The target is a bacterial plasmid stabilization protein.

Target sequence: MKVVFLNSFKKDLQRLTNAKLKQQIKEVIIAAENAQNINKLNGIKKMKGHPFAYRIRIGDYRLGFYLDENTIVMTRLLKRSDIYKVFP

Starting antibody Fv, numbered sequentially along each chain: VH: QITLKESGPTLVKPTQTLTLTCTVSGFPLAYSNINWIRQPPGKALEWLGVIWLDGDKEYNAAFMSRLTITKDNSKNQVVLTMNNMDPVDTATYYCARSPADPERGRLIYWGQGTLVTVSS VL: DIQMTQSPSSLSASVGDRVTITCKASQDISNKLAWYQQKPGKAPKLLIYDASNRYTGVPDRFSGSGYGTDFTFTISSLQPEDIATYFCQQSYSHPYTFGQGTKLEIK

The two are predicted to dock like this:
């Protein structure tokens, strides 16, 4: 599937310093690019009450994205304690 | 079923500030990129700017000094503010939804437009 | 800014005719061109995106082609309901820019 990145996601990613976490996120992005169906992605969950909004669990972090025109729009990447204040 | 509707004053005096509201229905604004476009009578359309679903904004440099776009996801509303209006700003103003992918600038859903006349 | 030059400015044709409208970009825009239909007093409607892709629900008589700077929009068999102004838009870079339009009338 096509994957694109909003500026909010790029800024969230730039704040991360943990190399292992960055590698896990890279692997998630590659898996998303290769997937035919988002339901095949590990740790994925559709956001209840929010059409087109999804999140992927990566340890204590959540990767929030929207699905639009068969394109994954990477939106936020924050700790579980913070992401649902701003995403969806 | 996605609809957009522009609302606001139809007559504005020179130097005044124009405020237009785009109301989005049938689709949550939180998942929408909303563009503002205007069409002066008998002239080509002019793209004014966009507010992305994450709240980031981009303006046409020609209007940037007097243009502000904001949104309120809870009200499904996008607001255009344009300062220091002049008679040359007389146009039909549209809001339009583009795909979430920022590389896809096609304008899929348009409002009906609202004619704004700037005169004394 | 990328200038979009559209030709012709107006055009009159009969039902059943093949209609061709051209759009030229002032620089290479790849395939990032859309075509719109605007009827009097109505909002524009997207017909073609990425130069050649018909948007959902658009009749087969509408088509587009081109790459780089030169683009063509065609109505293969004009229908009465096709009376409108047609215009192109580049989506290669901001600000998005539009052709001046082609007013299509039926004889």
């Amino acid at each position: 599937m096509k994957v694109v990145f909003l500026n909010s996601f790029k800024k969230d990613l730039q704040r991360l310093t943990n190399a292992k976490l960055k590698q896990q996120i890279k692997e998630v992005i590659i898996a998303a690019e290769n997937a035919q169906n988002i339901n095949k992605l590990n740790g994925i969950k559709k956001m209840k009450g929010h059409p087109f909004a999804y999140r992927i669990r990566i340890g204590d972090y959540r990767l929030g994205f929207y699905l639009d025109e068969n394109t994954i729009v990477m939106t936020r990447l924050l700790k579980r304690s913070d992401i649902y204040k701003v995403f969806p | 079923q996605i609809t957009l509707k522009e609302s606001g004053p139809t007559l504005v005096k020179p130097t005044q500030t124009l405020t237009l509201t785009c109301t989005v229905s049938g689709f949550p604004l939180a998942y929408s990129n909303i563009n503002w476009i205007r069409q002066p009578p008998g002239k080509a359309l002019e793209w004014l700017g966009v507010i992305w679903l994450d709240g980031d904004k981009e303006y046409n440099a020609a209007f940037m000094s007097r243009l502000t776009i904001t949104k309120d996801n809870s009200k499904n509303q996008v607001v255009l503010t344009m300062n220091n209006m002049d008679p040359v700003d007389t146009a039909t103003y549209y809001c339009a939804r583009s795909p979430a992918d920022p590389e896809r600038g096609r304008l899929i859903y348009w409002g009906q437009g609202t004619l704004v006349t700037v005169s004394s | 800014d990328i200038q979009m030059t559209q030709s012709p400015s107006s055009l009159s044709a009969s039902v059943g005719d093949r209609v061709t409208i051209t759009c030229k970009a002032s620089q290479d825009i790849s395939n990032k061109l859309a075509w719109y239909q605007q009827k009097p007093g109505k909002a524009p409607k997207l017909l073609i995106y990425d130069a050649s892709n018909r948007y959902t629900g658009v009749p087969d008589r509408f088509s587009g082609s081109g790459y780089g700077t030169d683009f063509t929009f065609t109505i293969s068999s004009l229908q009465p309901e096709d009376i409108a102004t047609y215009f192109c838009q580049q989506s290669y870079s901001h600000p998005y820019t539009f052709g001046q339009g082609t007013k299509l009338e039926i004889k």

Every structure and binding outcome here is a computed prediction, and nothing has been measured.

Heavy Y31 hydrogen-bonds to target H50 and rests against P51 and Y66, while heavy R104 forms a salt bridge with target E69 and a hydrogen bond to T71. Does the heavy Y31E and R104Y variant weaken or strengthen association with the target? It is predicted to weaken it greatly, so the start remains the incumbent, the best design so far. No reliable pose emerges, but losing both ring packing and a charge pair is a plausible cause.

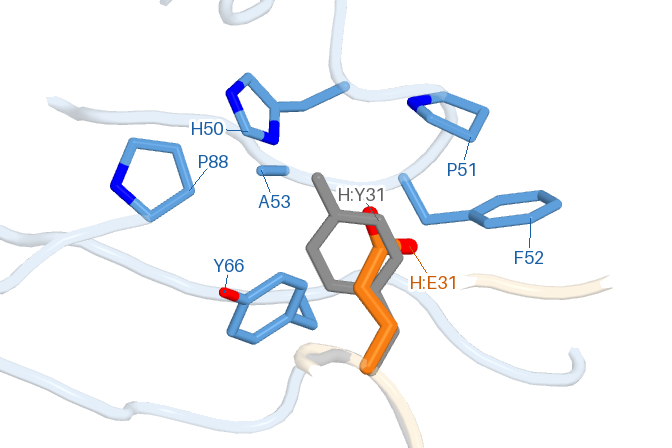
Heavy Y31E is shown with the old side chain gray, the new one orange, and target residues, including H50, P51 and Y66, blue. Only one of the repeated predictions is pictured each time, with dashes for its possible hydrogen bonds; a bond that most other predictions lack is treated as absent in the text.

Heavy P99 lies against target E69, and heavy E103 pairs with target K2. Would heavy P99G with E103Q hurt the binder's grip? Yes, binding is expected to weaken. The pose is uncertain, though glycine may loosen the CDR-H3 loop while glutamine gives up a charge attraction.

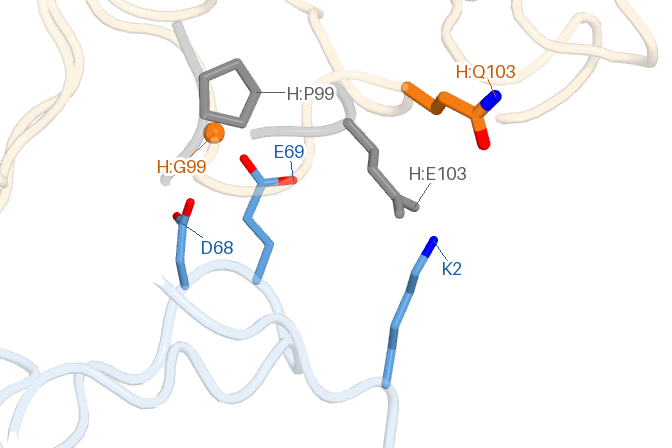
Heavy P99G and E103Q are shown with target K2, D68 and E69.

Heavy P102 sits on target V4 and L6, and heavy R104 engages target E69 and T71. True or false: heavy P102Y with R104Y would boost affinity? False; predicted affinity falls steeply, with no dependable pose. Both variants carrying R104Y fare badly, which suggests the arginine matters, although neither tests it alone.

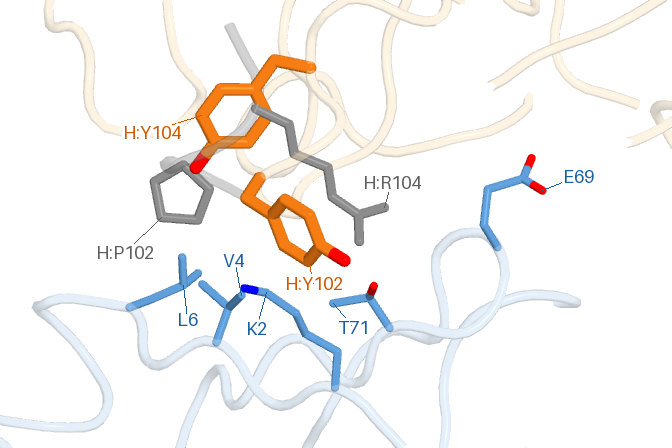
Heavy P102Y and R104Y appear with target V4, L6, E69 and T71.

Heavy A30 grazes target Y66, heavy R97 has no steady partner, and heavy D101 pairs with target K2 while touching V4 and T71. Is it correct that the heavy A30S, R97H and D101R variant outperforms the incumbent? Incorrect; it is predicted to underperform badly. Its placement is unresolved, but an arginine facing target K2 could turn attraction into repulsion.

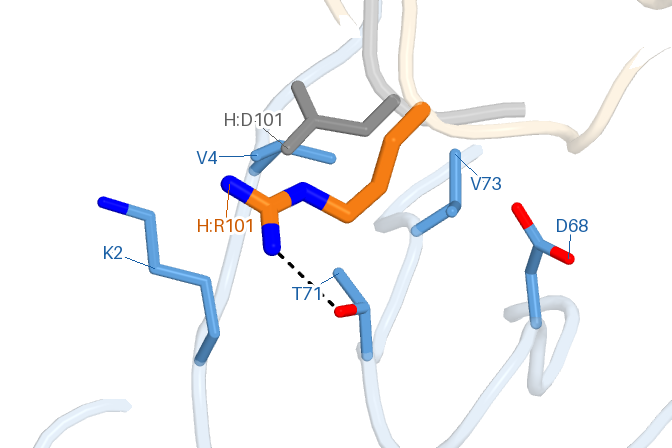
Heavy D101R is drawn with target K2, V4 and T71.

Heavy Y31 touches target H50, P51 and Y66, whereas heavy R97 makes no lasting contact. With heavy Y31I and R97K, is binding tightened or loosened? Greatly tightened, by the prediction, and this variant becomes the incumbent. The pose shifts: heavy I31 nestles among target L6, Y66 and V73, and heavy K97 forms a salt bridge with target D68. Heavy I2, F27 and P28 gain contacts with target F52, D68 and Y66 respectively, while heavy L53 and D54 lose some of theirs. A compact hydrophobic side chain probably suits this nonpolar patch, and lysine the nearby acid, but the credit cannot be divided.

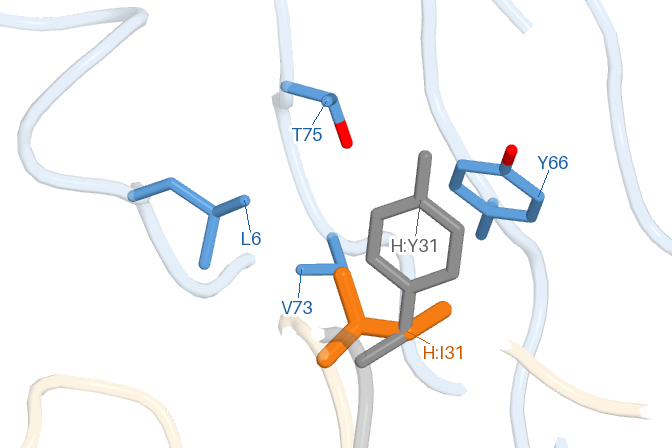
Heavy Y31I is shown with target L6, Y66 and V73, the old binder laid onto the new pose.

Heavy D54 now only brushes target N7, and heavy D101 leans on target K2. Does heavy D54L with D101Q weaken or strengthen association? It weakens it in the model. Heavy L54 reaches target L6 and heavy Q101 still meets K2, while target E69 trades heavy I108 and light Y55 for salt bridges with heavy R104 and R106. That exchange, or the loss of negative charge near K2, may outweigh the added packing.

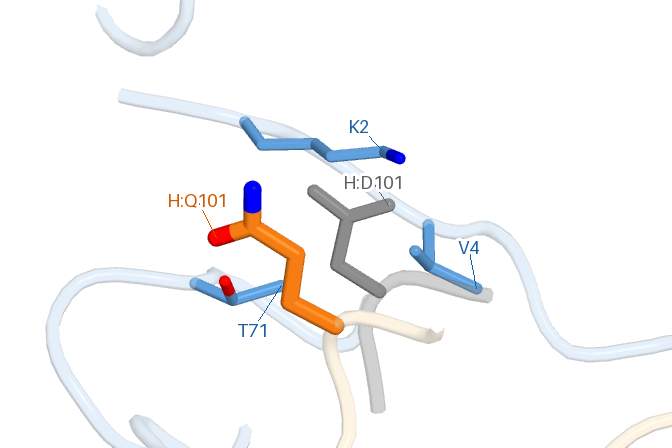
Heavy D101Q appears with target K2, V4 and T71.

Heavy A30 scarcely reaches target L6, and heavy R106 has no stable contact. Would heavy A30L with R106H hurt the grip? No, it is predicted to improve it, and both edits join the incumbent. Heavy L30 packs against target L6, while heavy H106 remains unengaged. The longer leucine likely extends the hydrophobic contact, though the histidine may also contribute.

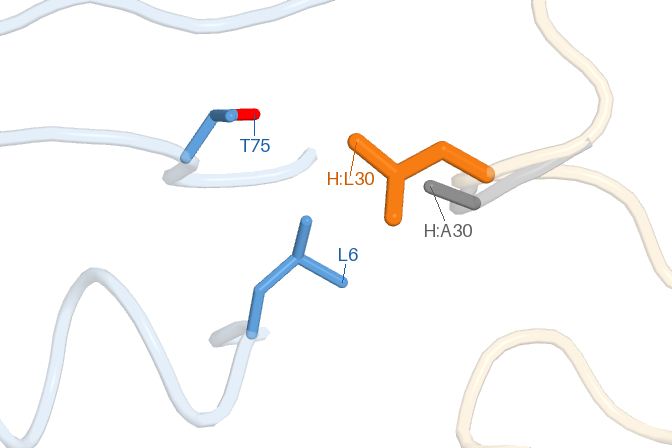
Heavy A30L is drawn with target L6 and T75.

Heavy I31 rests on target Y66 and V73, and heavy I108 on target E69. True or false: heavy I31Y with I108H would boost affinity? False; computed affinity drops sharply. Heavy Y31 touches target L6, Y66 and T75 but misses V73, and heavy L30 leaves L6. Target E69 gains polar bonds from heavy H108, H106 and R104 but loses one from light Y55. The tyrosine may be too bulky for the patch in this pose.

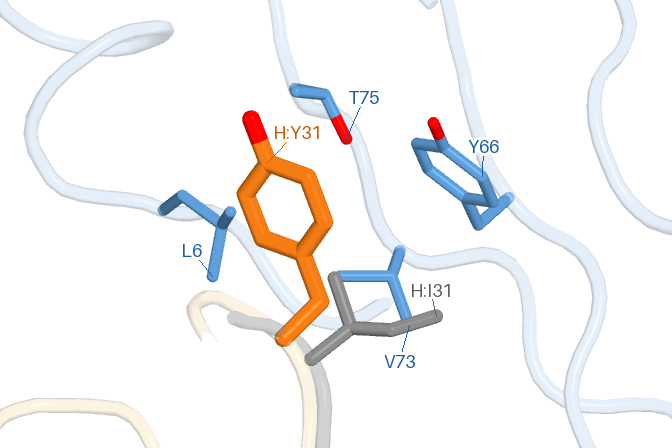
Heavy I31Y is shown with target L6, Y66, V73 and T75.

Heavy I31 contacts target Y66 and V73, while light Y55 touches and hydrogen-bonds to target E69. Is it correct that heavy I31L with light Y55L outperforms the incumbent? Incorrect; its predicted binding is far poorer. Heavy L31 meets target L6 and Y66 without V73, heavy L30 again loses L6, and light L55 lets go of the target. Isoleucine's branching may matter, as may the lost tyrosine contact.

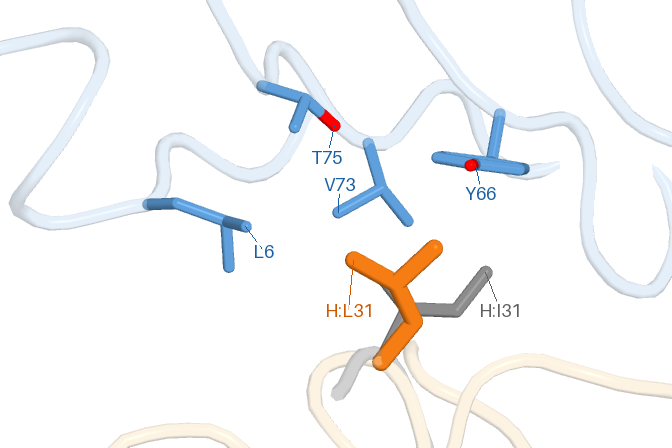
Heavy I31L appears with target L6, Y66 and V73.

Heavy D101 lies against target K2, which heavy E103 just skims. With heavy D101T and E103Q, is binding tightened or loosened? Much loosened, according to the model. Heavy T101 only grazes target V4 and T71, and heavy Q103 has no steady contact. Removing both acids probably leaves little to attract the target's lysine.

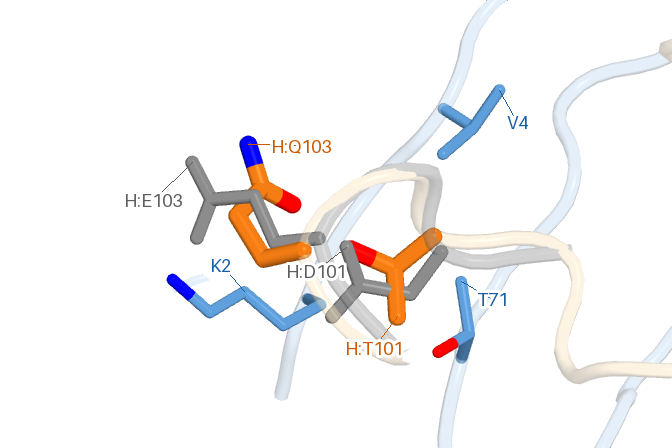
Heavy D101T and E103Q are drawn with target K2, V4 and T71.

Heavy A100 sits against target D68 and hydrogen-bonds to it through the backbone, while heavy E103 lightly touches target K2. Does heavy A100L with E103D weaken or strengthen association? It is predicted to weaken it severely. Heavy L100 keeps the hydrogen bond and reaches target V73, and heavy D101 and D103 both pair with K2. However, heavy F27, L30 and I31 lose target D68, L6 and V73 respectively, suggesting that the leucine crowds CDR-H1 out of place.

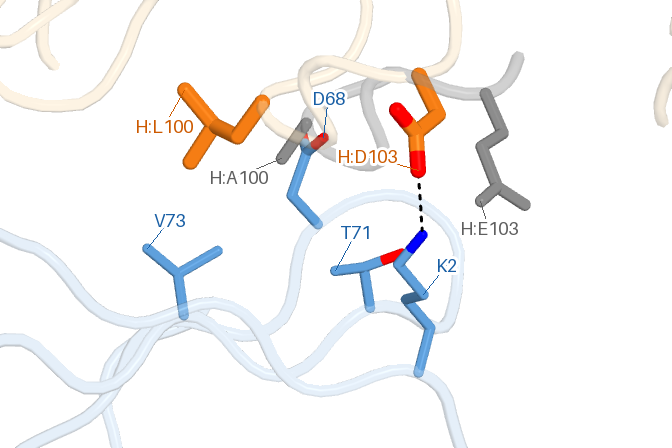
Heavy A100L and E103D are shown with target K2, D68 and V73.

Heavy L30 touches target L6, heavy K97 pairs with target D68, and heavy P99 brushes target D68 and E69. Would heavy L30F, K97Y and P99H hurt the grip? Yes, binding is expected to be far weaker. No trustworthy pose results, but losing the salt bridge while adding aromatic bulk is a likely cause.

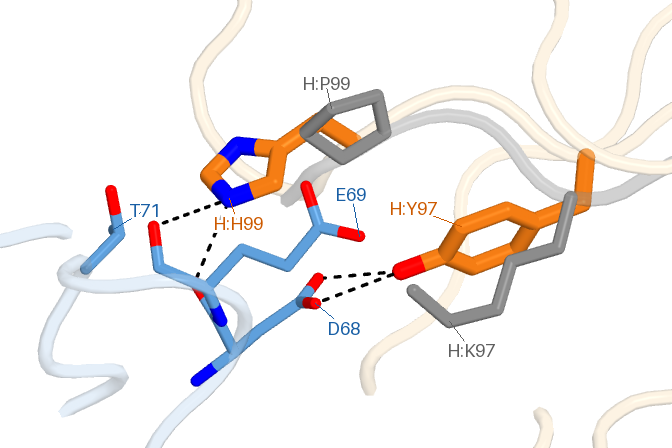
Heavy K97Y and P99H appear with target D68, E69 and T71.

Heavy L30 and D101 rest on target L6 and K2 respectively. True or false: heavy L30V with D101E would boost affinity? False; predicted affinity goes down. Heavy E101 retains target K2, but heavy V30 hardly reaches L6. Like alanine, valine seems too short here, although the longer acid could share the blame.

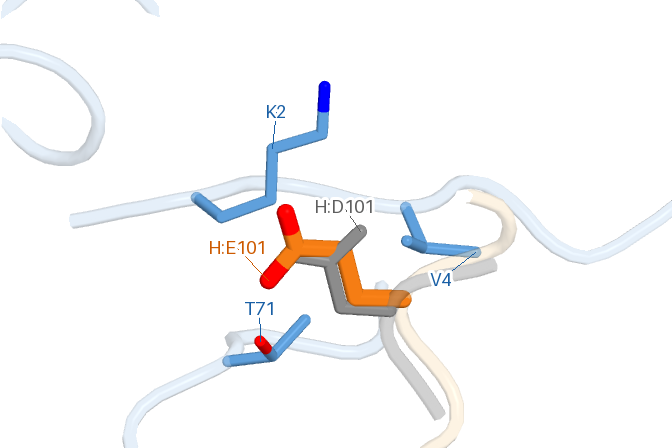
Heavy D101E is drawn with target K2, V4 and T71.

Heavy D56 and E58 have no steady target contacts, and heavy I108 lies against target E69. Is it correct that heavy D56N, E58R and I108R together outperform the incumbent? Correct; predicted binding improves, and this variant takes over. Heavy N56 and R58 stay unengaged and heavy R108 only skims target E69, but heavy H106 gains a hydrogen bond to that glutamate. A more positive binder may suit acidic target D68 and E69, though the contacts explain the gain only partly.

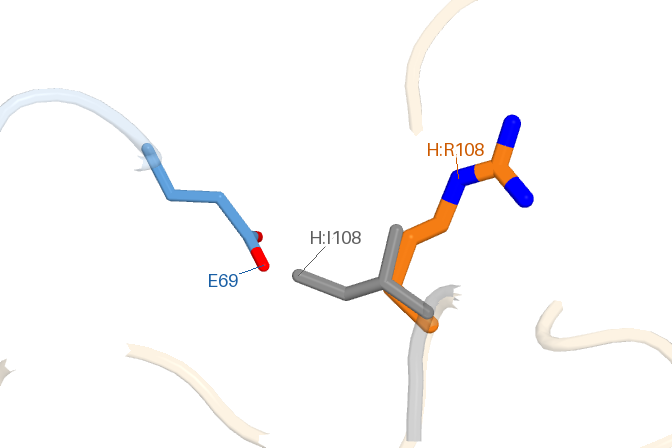
Heavy I108R is shown with target E69.

Heavy I31 fits among target L6, Y66 and V73, heavy K97 pairs with target D68, and light H94 has no lasting contact. With heavy I31Y, heavy K97R and light H94L, is binding tightened or loosened? Greatly loosened, in the prediction. Heavy R97 keeps the salt bridge, heavy E103 gains one with target K2, and light L94 stays clear. Heavy Y31 again swaps target V73 for T75, and heavy F27 loses D68, pointing to a poor fit for the ring.

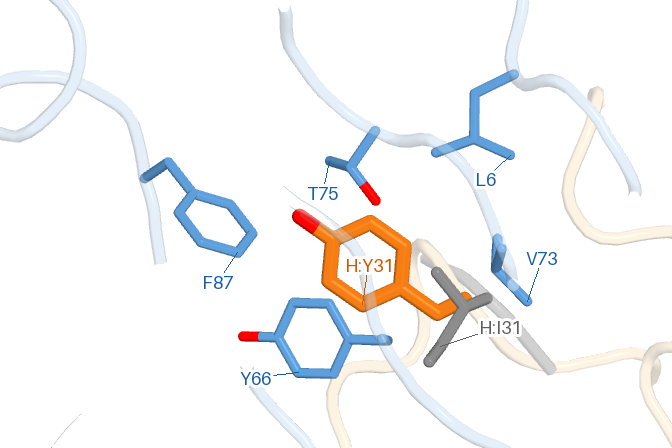
Heavy I31Y appears with target L6, Y66, V73 and T75.

Heavy K97 pairs with target D68, and heavy D101 touches target K2 and T71. Does heavy K97R with D101E weaken or strengthen association? It weakens the modelled association. Heavy R97 still pairs with D68, but heavy E101 keeps only K2, and heavy R104 loses its hydrogen bond to the backbone of target E69. Since both charges are preserved, side-chain size and shape probably matter.

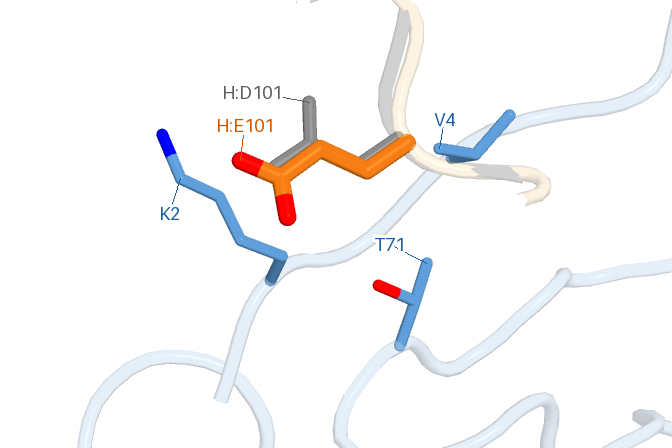
Heavy D101E is shown with target K2, V4 and T71.

The best design overall carries heavy A30L, Y31I, D56N, E58R, R97K, R106H and I108R, and is predicted to bind far better than the start.

Final sequence: VH: QITLKESGPTLVKPTQTLTLTCTVSGFPLLISNINWIRQPPGKALEWLGVIWLDGNKRYNAAFMSRLTITKDNSKNQVVLTMNNMDPVDTATYYCAKSPADPERGHLRYWGQGTLVTVSS VL: DIQMTQSPSSLSASVGDRVTITCKASQDISNKLAWYQQKPGKAPKLLIYDASNRYTGVPDRFSGSGYGTDFTFTISSLQPEDIATYFCQQSYSHPYTFGQGTKLEIK

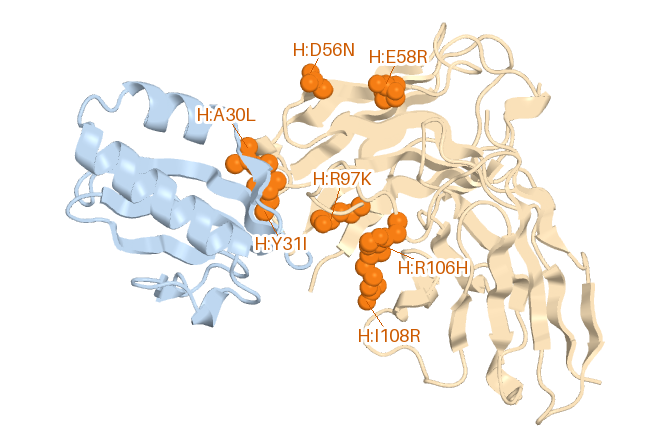
The final complex shows the target in pale blue and the binder in pale orange, with side chains that differ from the start as orange spheres.

Because edits always come in groups, preferences at single positions are inferences. The predictions favor well-fitted aliphatic side chains on the target's L6, Y66 and V73 patch: isoleucine at heavy 31 and leucine at heavy 30, flanked by heavy P28 on target Y66 and heavy I2 and F27 on target F52. At target D68 they favor lysine at heavy 97 and a small alanine at heavy 100. Target E69 is served by hydrogen bonds from heavy R104 and H106 and packing from heavy P99 and light Y55, while target K2 is best matched by aspartate at heavy 101.

The predictions argue against tyrosine or leucine at heavy 31, shorter residues at heavy 30, bulk at heavy 100, and neutralizing, reversing or lengthening heavy D101. Extra salt bridges do not appear to compensate for disturbed packing on the hydrophobic patch.